The target was the DUF7344 domain-containing protein from Halorussus.

Target sequence: MTDSRLDPILGALAHPRRIAVMRCLTSEYLPIPVPSFATYLALSLFADAEADDFEEFRSEVHDSLYHVHLPILAEAGIVDYDPDLADGVIDEGPEFETAVALLEASE

Starting minibinder sequence: MLVTKMLQLVAKHSRKAIEKVKELIKTSKDEEIREEYKELLLKLYEIVAEAEELIREGEDNAEAEEKVIKLASRLSKIVNRVSKLVEEEQ

This is the structural model for those sequences.
């Protein structure tokens, strides 16, 4: 039996896109506006994405961050993010350091 | 600065593409395709030079982010064209 308090955090990290999000988030850049982070994340992923057009890829990354991945990370307490704000920013949540430590331990 | 990291990624991806295109020039058997590779190589060097100049300028604002997006778009079109040329030679 593993520590059940970690189960929501591990579940939130069980997706390649959300792992990429965590690898790109650092305390030096937080809080960061979602559109700026979407550009940075898209650049980090772009070489492997086989996308024809960077602007279209960035738009897809932004939409999936806004609607899917950031809400999941926020629900797990990993990031502080409110999807109802038009100019949302991403900041550290109470479980941010735990999530970073778990990812570092799995490397 | 975040824009600097973005520009460093653009330059990194562009230099990777430069090395791939250099190898394709050496191994291509079709002179017209080889000439297209050479033209694309020059455009890749321009992207690296522009990214490095923007890093030296050090701007971290919306205009600088827009320039990042435009450089990445130019790079993606070149990478896509290289891939199509590789397919044409197979």
């Amino acid at each position: 039996m593993t520590d059940s308090r970690l189960d929501p955090i591990l579940g939130a990290l069980a997706h390649p896109r959300r792992i990429a999000v965590m690898r790109c988030l650092t305390s030096e850049y937080l809080p960061i506006p979602v559109p700026s982070f979407a550009t940075y994340l898209a650049l980090s992923l772009f070489a492997d994405a086989e996308a024809d057009d960077f602007e279209e890829f960035r738009s897809e990354v932004h939409d999936s961050l806004y609607h899917v991945h950031l809400p999941i990370l926020a629900e797990a307490g990993i990031v502080d993010y409110d999807p109802d704000l038009a100019d949302g920013v991403i900041d550290e949540g109470p479980e941010f350091e735990t999530a970073v430590a778990l990812l570092e331990a799995s490397e | 600065m975040l824009v600097t990291k973005m520009l460093q990624l653009v330059a990194k991806h562009s230099r990777k593409a430069i090395e791939k295109v250099k190898e394709l020039i050496k191994t291509s058997k079709d002179e017209e395709i080889r000439e297209e590779y050479k033209e694309l190589l020059l455009k890749l060097y321009e992207i690296v030079a522009e990214a490095e100049e923007l890093i030296r300028e050090g701007e971290d604002n919306a205009e600088a982010e827009e320039k990042v997006i435009k450089l990445a778009s130019r790079l993606s079109k070149i990478v896509n064209r290289v891939s199509k040329l590789v397919e044409e030679e197979q």

All structures and binding outcomes described here were computed, not measured in the laboratory.

In round 1, L2R, S76E and N80Y were introduced into the starting design, the first template, and were predicted to be highly detrimental. Binder Leu2, in helix 1, had packed against target Tyr29, Ile32, Ser36 and Tyr40. In helix 3, Ser76 had touched target Phe46 and Phe54 and hydrogen-bonded to the Phe54 backbone, while Asn80 had grazed target Asp52. The variant could not be placed reliably on the target. An arginine in a largely hydrophobic patch or a glutamate beside an acidic loop might have been responsible, but the changes were not separated.

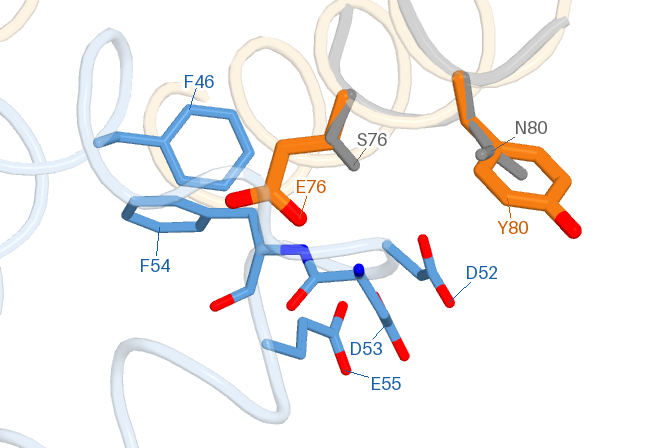
S76E and N80Y overlaid on the earlier design's pose near target Phe46, Asp52, Asp53 and Phe54, with old side chains gray, new ones orange and target residues blue. Each close-up shows one of several predicted models, with close polar atoms joined by dashes; a bond that most other predictions lack is treated as absent in the text.

Carrying S76Q, the binder of round 2 was predicted to attach more firmly. Gln76 gave up the serine's interactions with target Phe54, kept the contact with Phe46 and reached Asp53. Binder His13 and Leu75 also came to rest against Phe46, and Glu65 gained a hydrogen bond to target Thr39. The longer, neutral side chain may have bridged the aromatic ring and the acidic loop while letting both helices settle closer. This variant became the template.

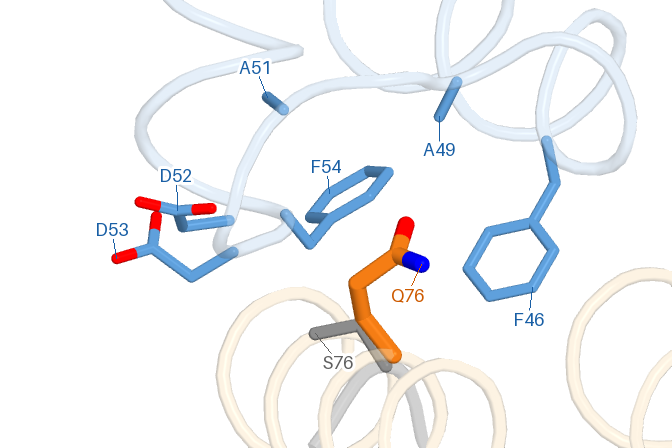
S76Q beside target Phe46, Asp52, Asp53 and Phe54.

With E65N, I69K and A72W in round 3, the modelled hold on the target loosened sharply. Along helix 3 of the template, Glu65 had hydrogen-bonded to target Ser36 and Thr39, Ile69 had lain against Glu55 and Arg58, and Ala72 had met Phe54. No dependable binding mode remained. Asparagine may have been too short to keep both hydrogen bonds, lysine may have been repelled by Arg58, or tryptophan may have crowded Phe54.

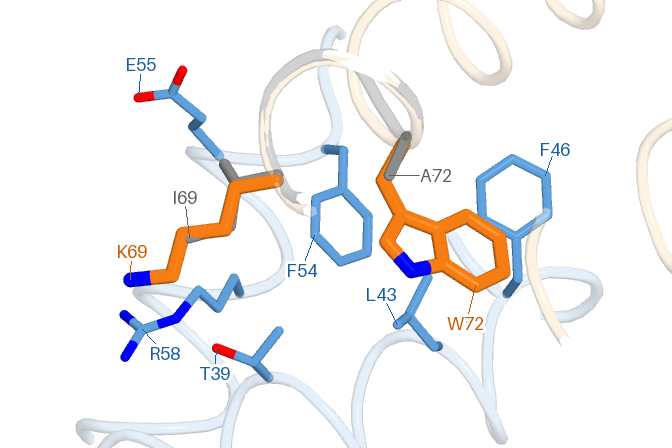
I69K and A72W overlaid on the earlier design's pose near target Phe46, Phe54, Glu55 and Arg58.

The round 4 variant, with L2A, L9F and N80F, was expected to bind far worse. Binder Leu2 had covered target Ile32, Ser36 and Tyr40, Leu9 had fitted against Tyr40 and Leu43, and Asn80 had by then formed a hydrogen bond to the Asp52 backbone. The variant's position on the target was uncertain. Alanine offered less hydrophobic surface, phenylalanine at position 9 added rigid bulk, and phenylalanine at position 80 lacked a side-chain hydrogen-bond donor, so any of the three could have contributed.

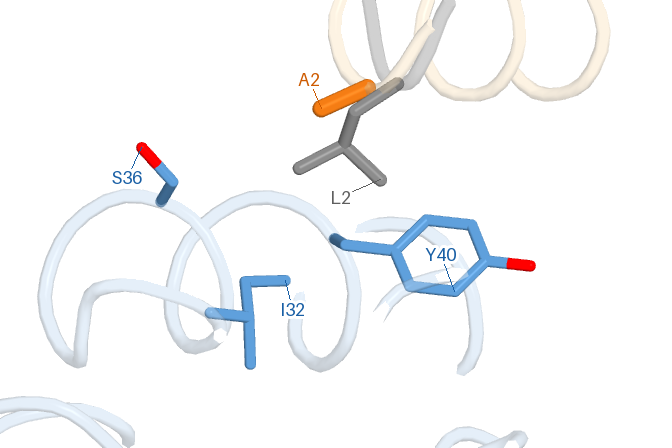
L2A overlaid on the earlier design's pose near target Ile32, Ser36 and Tyr40.

For L75V in round 5, the prediction was a loss in affinity. Leu75, in binder helix 3, had packed against target Phe46, whereas valine made no lasting contact with the target. The shorter side chain apparently could not reach the ring. New interactions elsewhere, a contact from binder His13 to target Ala47 and a hydrogen bond from Gln76 to the target Ala51 backbone, did not compensate. Leucine was retained.

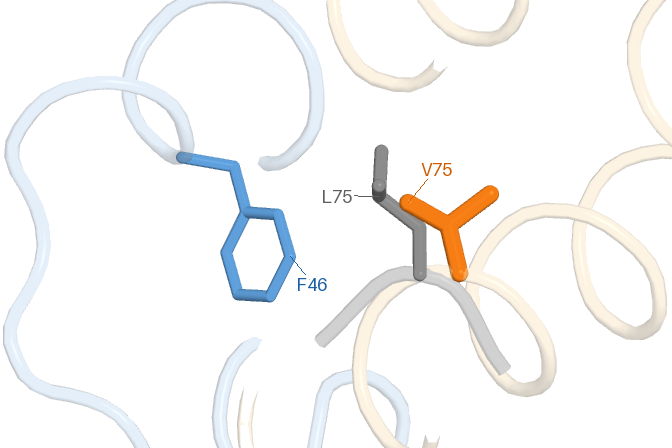
L75V beside target Phe46.

When changed by L2Y, V68L and S73D in round 6, the binder was predicted to bind much less strongly. Its Leu2 had sat against target Ile32, Ser36 and Tyr40, while Val68 had only brushed Leu43, and Ser73 had brushed Phe54 and Glu55. No convincing complex emerged. Tyrosine may have been too bulky for the leucine site, or aspartate may have been repelled by nearby acidic target residues; the effect of V68L was likewise unresolved.

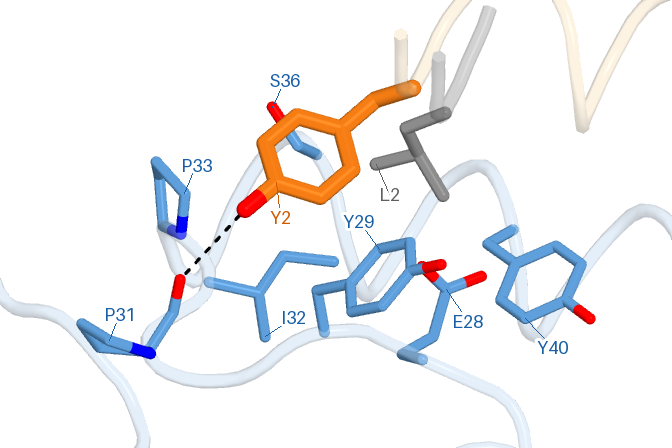
L2Y near target Tyr29, Ile32, Ser36 and Tyr40.

Round 7 combined S28A, K43E and Q76R, and the computed verdict was beneficial. Binder positions 28, in a loop, and 43, in helix 2, had no persistent target contact before or after. Arg76 kept the glutamine's contacts with target Phe46 and Asp53, added Phe54 and formed a hydrogen bond to the Phe46 backbone. Arginine can lay its long side chain against aromatic rings while donating hydrogen bonds, and its charge suits an acidic loop. Q76R was therefore the likeliest source of the gain, although it was not tested alone. All three changes entered the template.

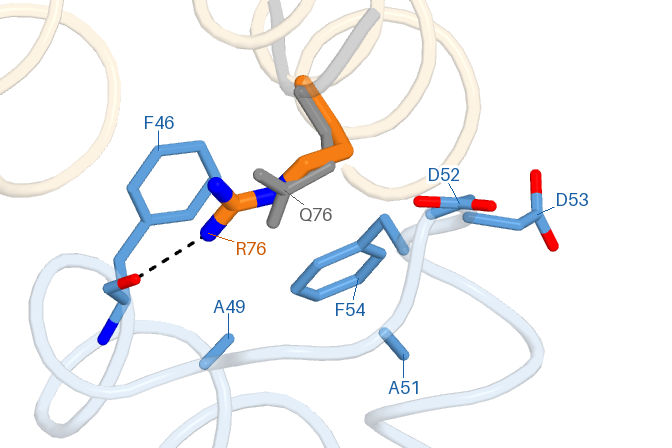
Q76R among target Phe46, Asp52, Asp53 and Phe54.

Carrying L9F, E65S and R76L, the round 8 binder was expected to attach far less firmly. In the template, Leu9 had contacted target Tyr40, Leu43 and Ser44, Glu65 had hydrogen-bonded to Ser36 and Thr39, and Arg76 had bonded to the Phe46 backbone. The variant had no well-defined placement. Serine probably lacked the reach of glutamate, and the leucine side chain could supply neither a hydrogen bond nor a positive charge. L9F had also featured in round 4, but in neither round was it the sole change.

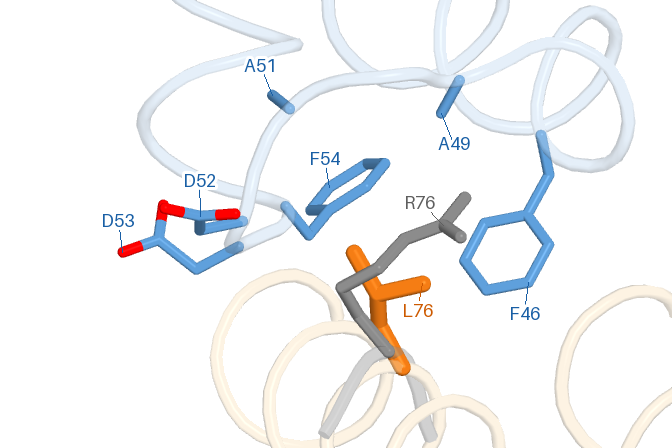
R76L among target Phe46, Asp52, Asp53 and Phe54.

With V48I in round 9, the predicted hold on the target was essentially unchanged. Neither valine nor isoleucine at this helix 2 position engaged the target, and the binder apparently accommodated the extra carbon. The template kept valine.

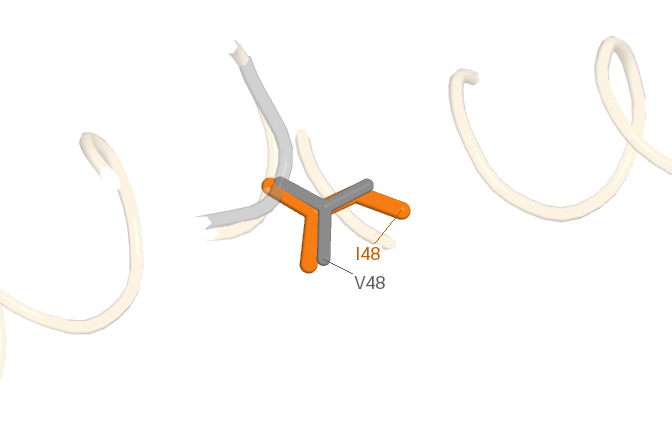
V48I, with no target residue near enough to be drawn.

The M6K variant of round 10 was predicted to bind far worse. Met6, in binder helix 1, had nestled among target Ser36, Thr39, Tyr40 and Leu43, and with lysine no reliable complex was obtained. The two side chains are similarly long and flexible, so the probable cause was the cost of burying a charge with no acidic partner among those residues. As the only change, M6K showed that this position was sensitive in its own right.

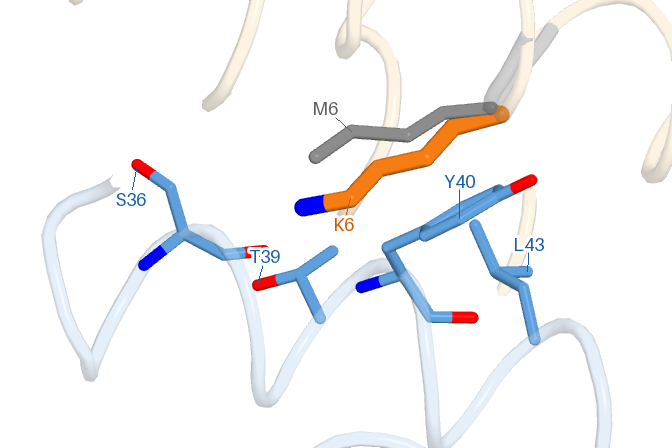
M6K overlaid on the earlier design's pose among target Ser36, Thr39, Tyr40 and Leu43.

For A11L, A49E and A72G in round 11, the prediction was no real difference in affinity. Binder positions 11 and 49 stayed clear of the target. Ala72 had packed against target Phe54, whereas glycine only skimmed Phe46 and Phe54. The alanine methyl group thus appeared to contribute little. None of the changes was adopted.

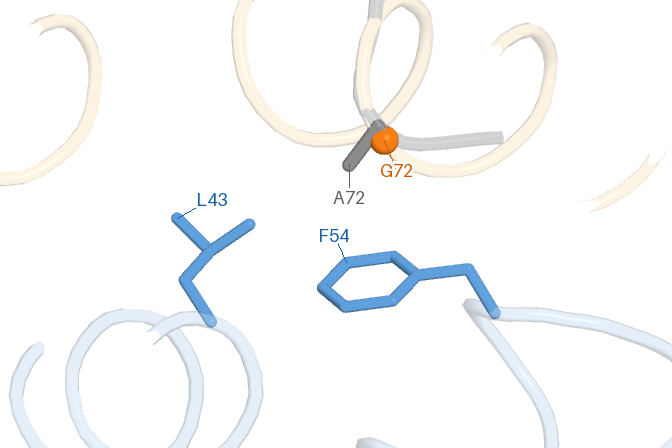
A72G near target Leu43 and Phe54.

When changed by D30N in round 12, the binder was expected to bind about as strongly as the template. Neither form of this binder loop residue touched the target consistently, which probably explained why removing its negative charge made no difference. Aspartate was kept.

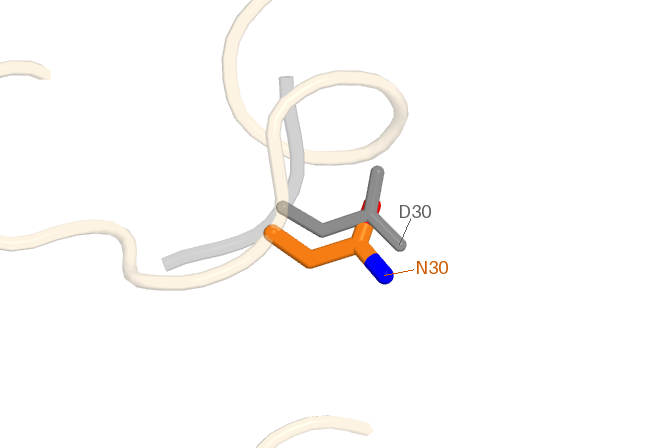
D30N, with no target residue within drawing range.

Round 13 tested K20E, and the computed verdict was inconsequential. Although it lay in binder helix 1, position 20 made no sustained target contact as either lysine or glutamate. Even a charge reversal was tolerated there, and the template stayed as it was.

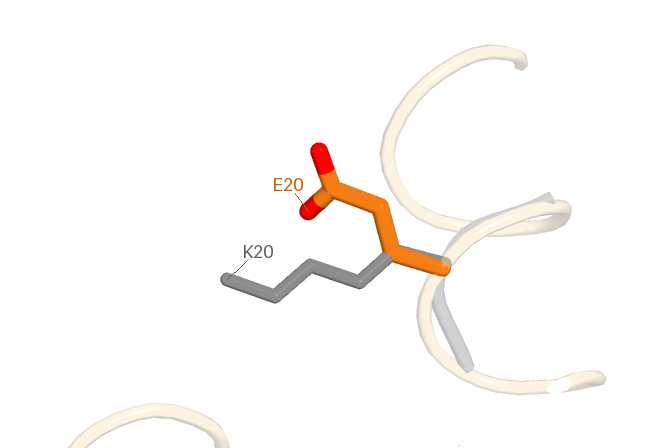
K20E, with no target residue close enough to be shown.

Carrying L75F, the round 14 binder was predicted to attach much less firmly. Phenylalanine still met target Phe46, as leucine had, but binder His13 lost its contact with that ring and Arg76 lost its contact with target Asp53. A new contact between binder Ile69 and target Phe54 did not make up for them. The larger ring may have displaced its neighbours. Together with L75V, this suggested a site closely matched to the size of leucine.

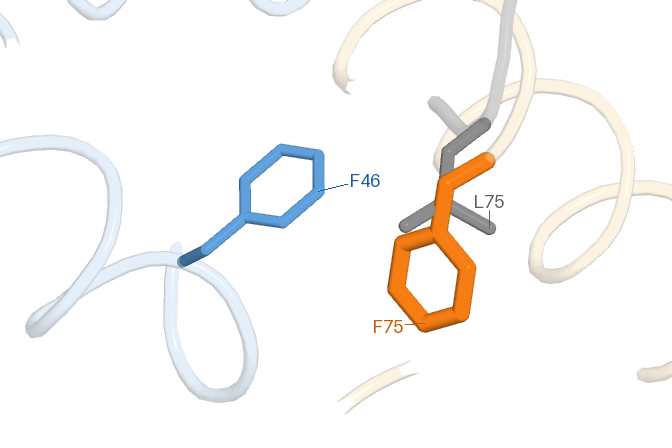
L75F beside target Phe46.

With A11L alone in round 15, the modelled hold on the target remained about the same. Position 11 of helix 1 again stayed out of the interface. The adjacent Val10 lost its contact with target Leu43 at no evident cost, suggesting that this contact was a minor one. The change was not carried forward.

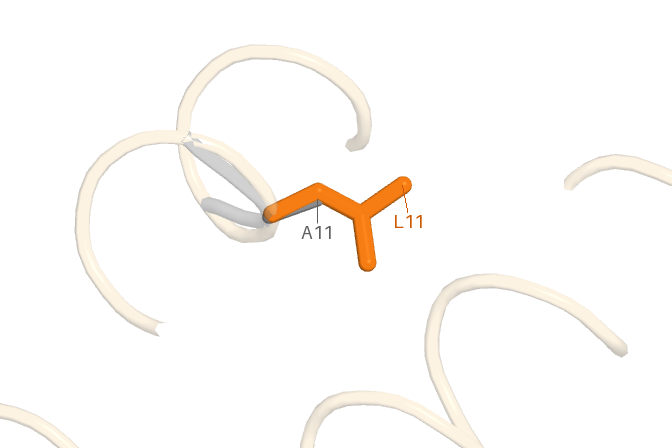
A11L, with no target residue near enough to appear.

The round 16 variant, with A49E, E66Q and A72G, was expected to bind about equally well. Binder positions 49 and 66 did not engage the target in either form. Gly72 again reduced the alanine's packing on target Phe54 to glancing contact with Phe46 and Phe54, while binder Ile69 gained a contact with target Arg58. As in round 11, glycine was tolerated, but the variant offered no advantage and was set aside.

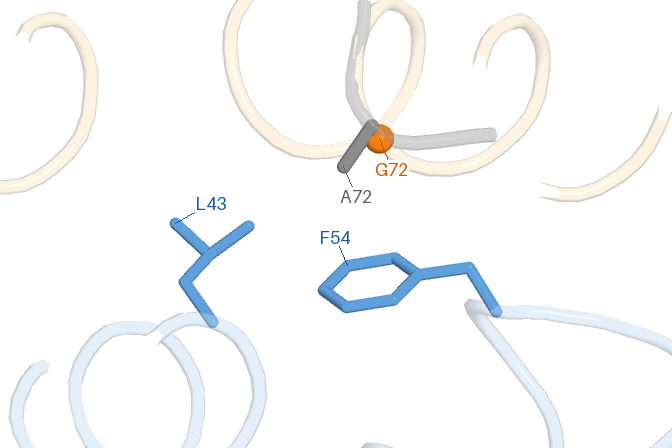
A72G beside target Leu43 and Phe54.

For I69L in round 17, the predicted affinity was much as before. Binder Ile69 had leaned on target Glu55, and leucine leaned on Phe54 instead. One contact appeared to replace another of similar value, suggesting some latitude in side-chain shape at this point of helix 3. Isoleucine was retained.

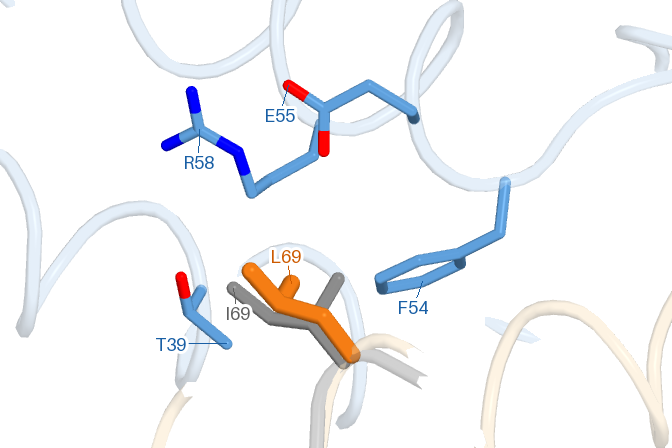
I69L near target Thr39, Phe54, Glu55 and Arg58.

When changed by I69V, S73D and R76Q in round 18, the binder was predicted to bind less strongly. Val69 preserved the contact with target Glu55. Whereas Ser73 had only grazed target Phe54 and Glu55, Asp73 hydrogen-bonded to the Phe54 backbone but brought its negative charge close to target Asp53. Gln76 still touched Phe46, Asp53 and Phe54, yet lacked the arginine's hydrogen bond to the Phe46 backbone. Charge repulsion and the missing bond were both plausible causes, and the template was kept.

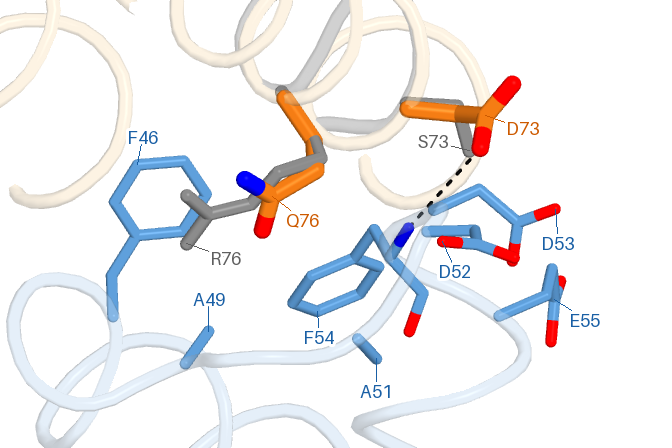
R76Q and S73D near target Phe46, Asp53, Phe54 and Glu55.

Round 19 combined L9Y, V10I and R76I, and the computed verdict was highly detrimental. Tyr9 kept the leucine's contacts with target Tyr40, Leu43 and Ser44, Ile10 remained against Leu43, and Ile76 still touched Phe46, Asp53 and Phe54. However, the hydrogen bonds from binder position 76 to the Phe46 backbone and from binder His13 to the target Leu43 backbone both disappeared. Preserving the packing partners was not sufficient, possibly because these polar anchors were lost, although no single change could be blamed.

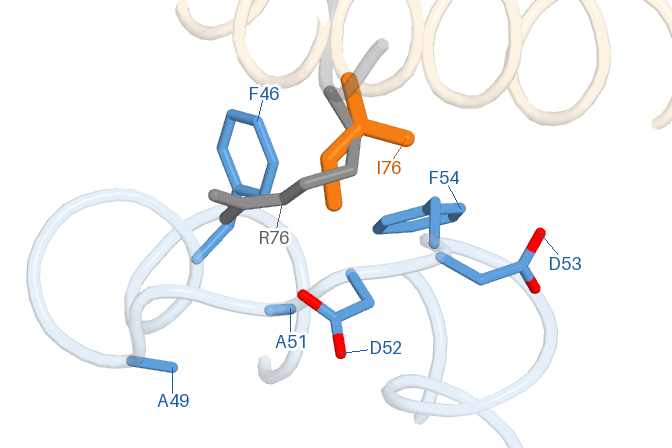
R76I among target Phe46, Asp52, Asp53 and Phe54.

The best design overall was the round 7 template, which differed from the start by S28A, K43E and S76R. It was predicted to bind far better than the starting design, with a confidently modelled interface.

Final minibinder sequence: MLVTKMLQLVAKHSRKAIEKVKELIKTAKDEEIREEYKELLLELYEIVAEAEELIREGEDNAEAEEKVIKLASRLRKIVNRVSKLVEEEQ

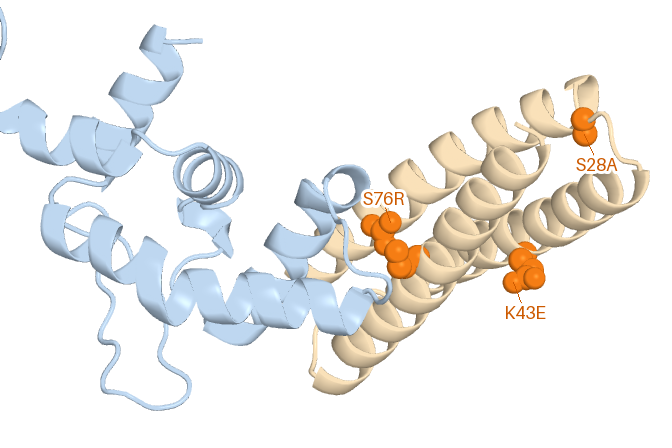
The whole final complex, with the target pale blue, the binder pale orange and side chains that differ from the start shown as orange spheres.

Overall, the predictions favored a binder that gripped this target with two helices. In helix 1, Leu2, Met6 and Leu9 supplied flexible hydrophobic side chains to the target surface around Ile32, Tyr40 and Leu43, flanked by Lys5 against Tyr29 and Tyr40 and by His13 bonded to the Leu43 backbone. In helix 3, the predictions favored leucine at position 75 against target Phe46 and a long hydrogen-bond donor at 76, with arginine in the best design. Binder Glu65 and Asn80 added hydrogen bonds to target Ser36 and Thr39 and to the Asp52 backbone, respectively. Position 69 accepted isoleucine or leucine, position 72 accepted alanine or glycine, and single changes away from the interface had little effect.

The clearest changes to avoid were a positive charge at binder position 6 and a smaller or bulkier replacement for Leu75. Replacing Leu2 or Glu65, putting aromatic residues at 9, 72 or 80, putting hydrophobic residues at 76, and placing acidic residues at 73 or 76 near the target's acidic loop also accompanied weaker predicted binding, although each was tested only alongside other changes.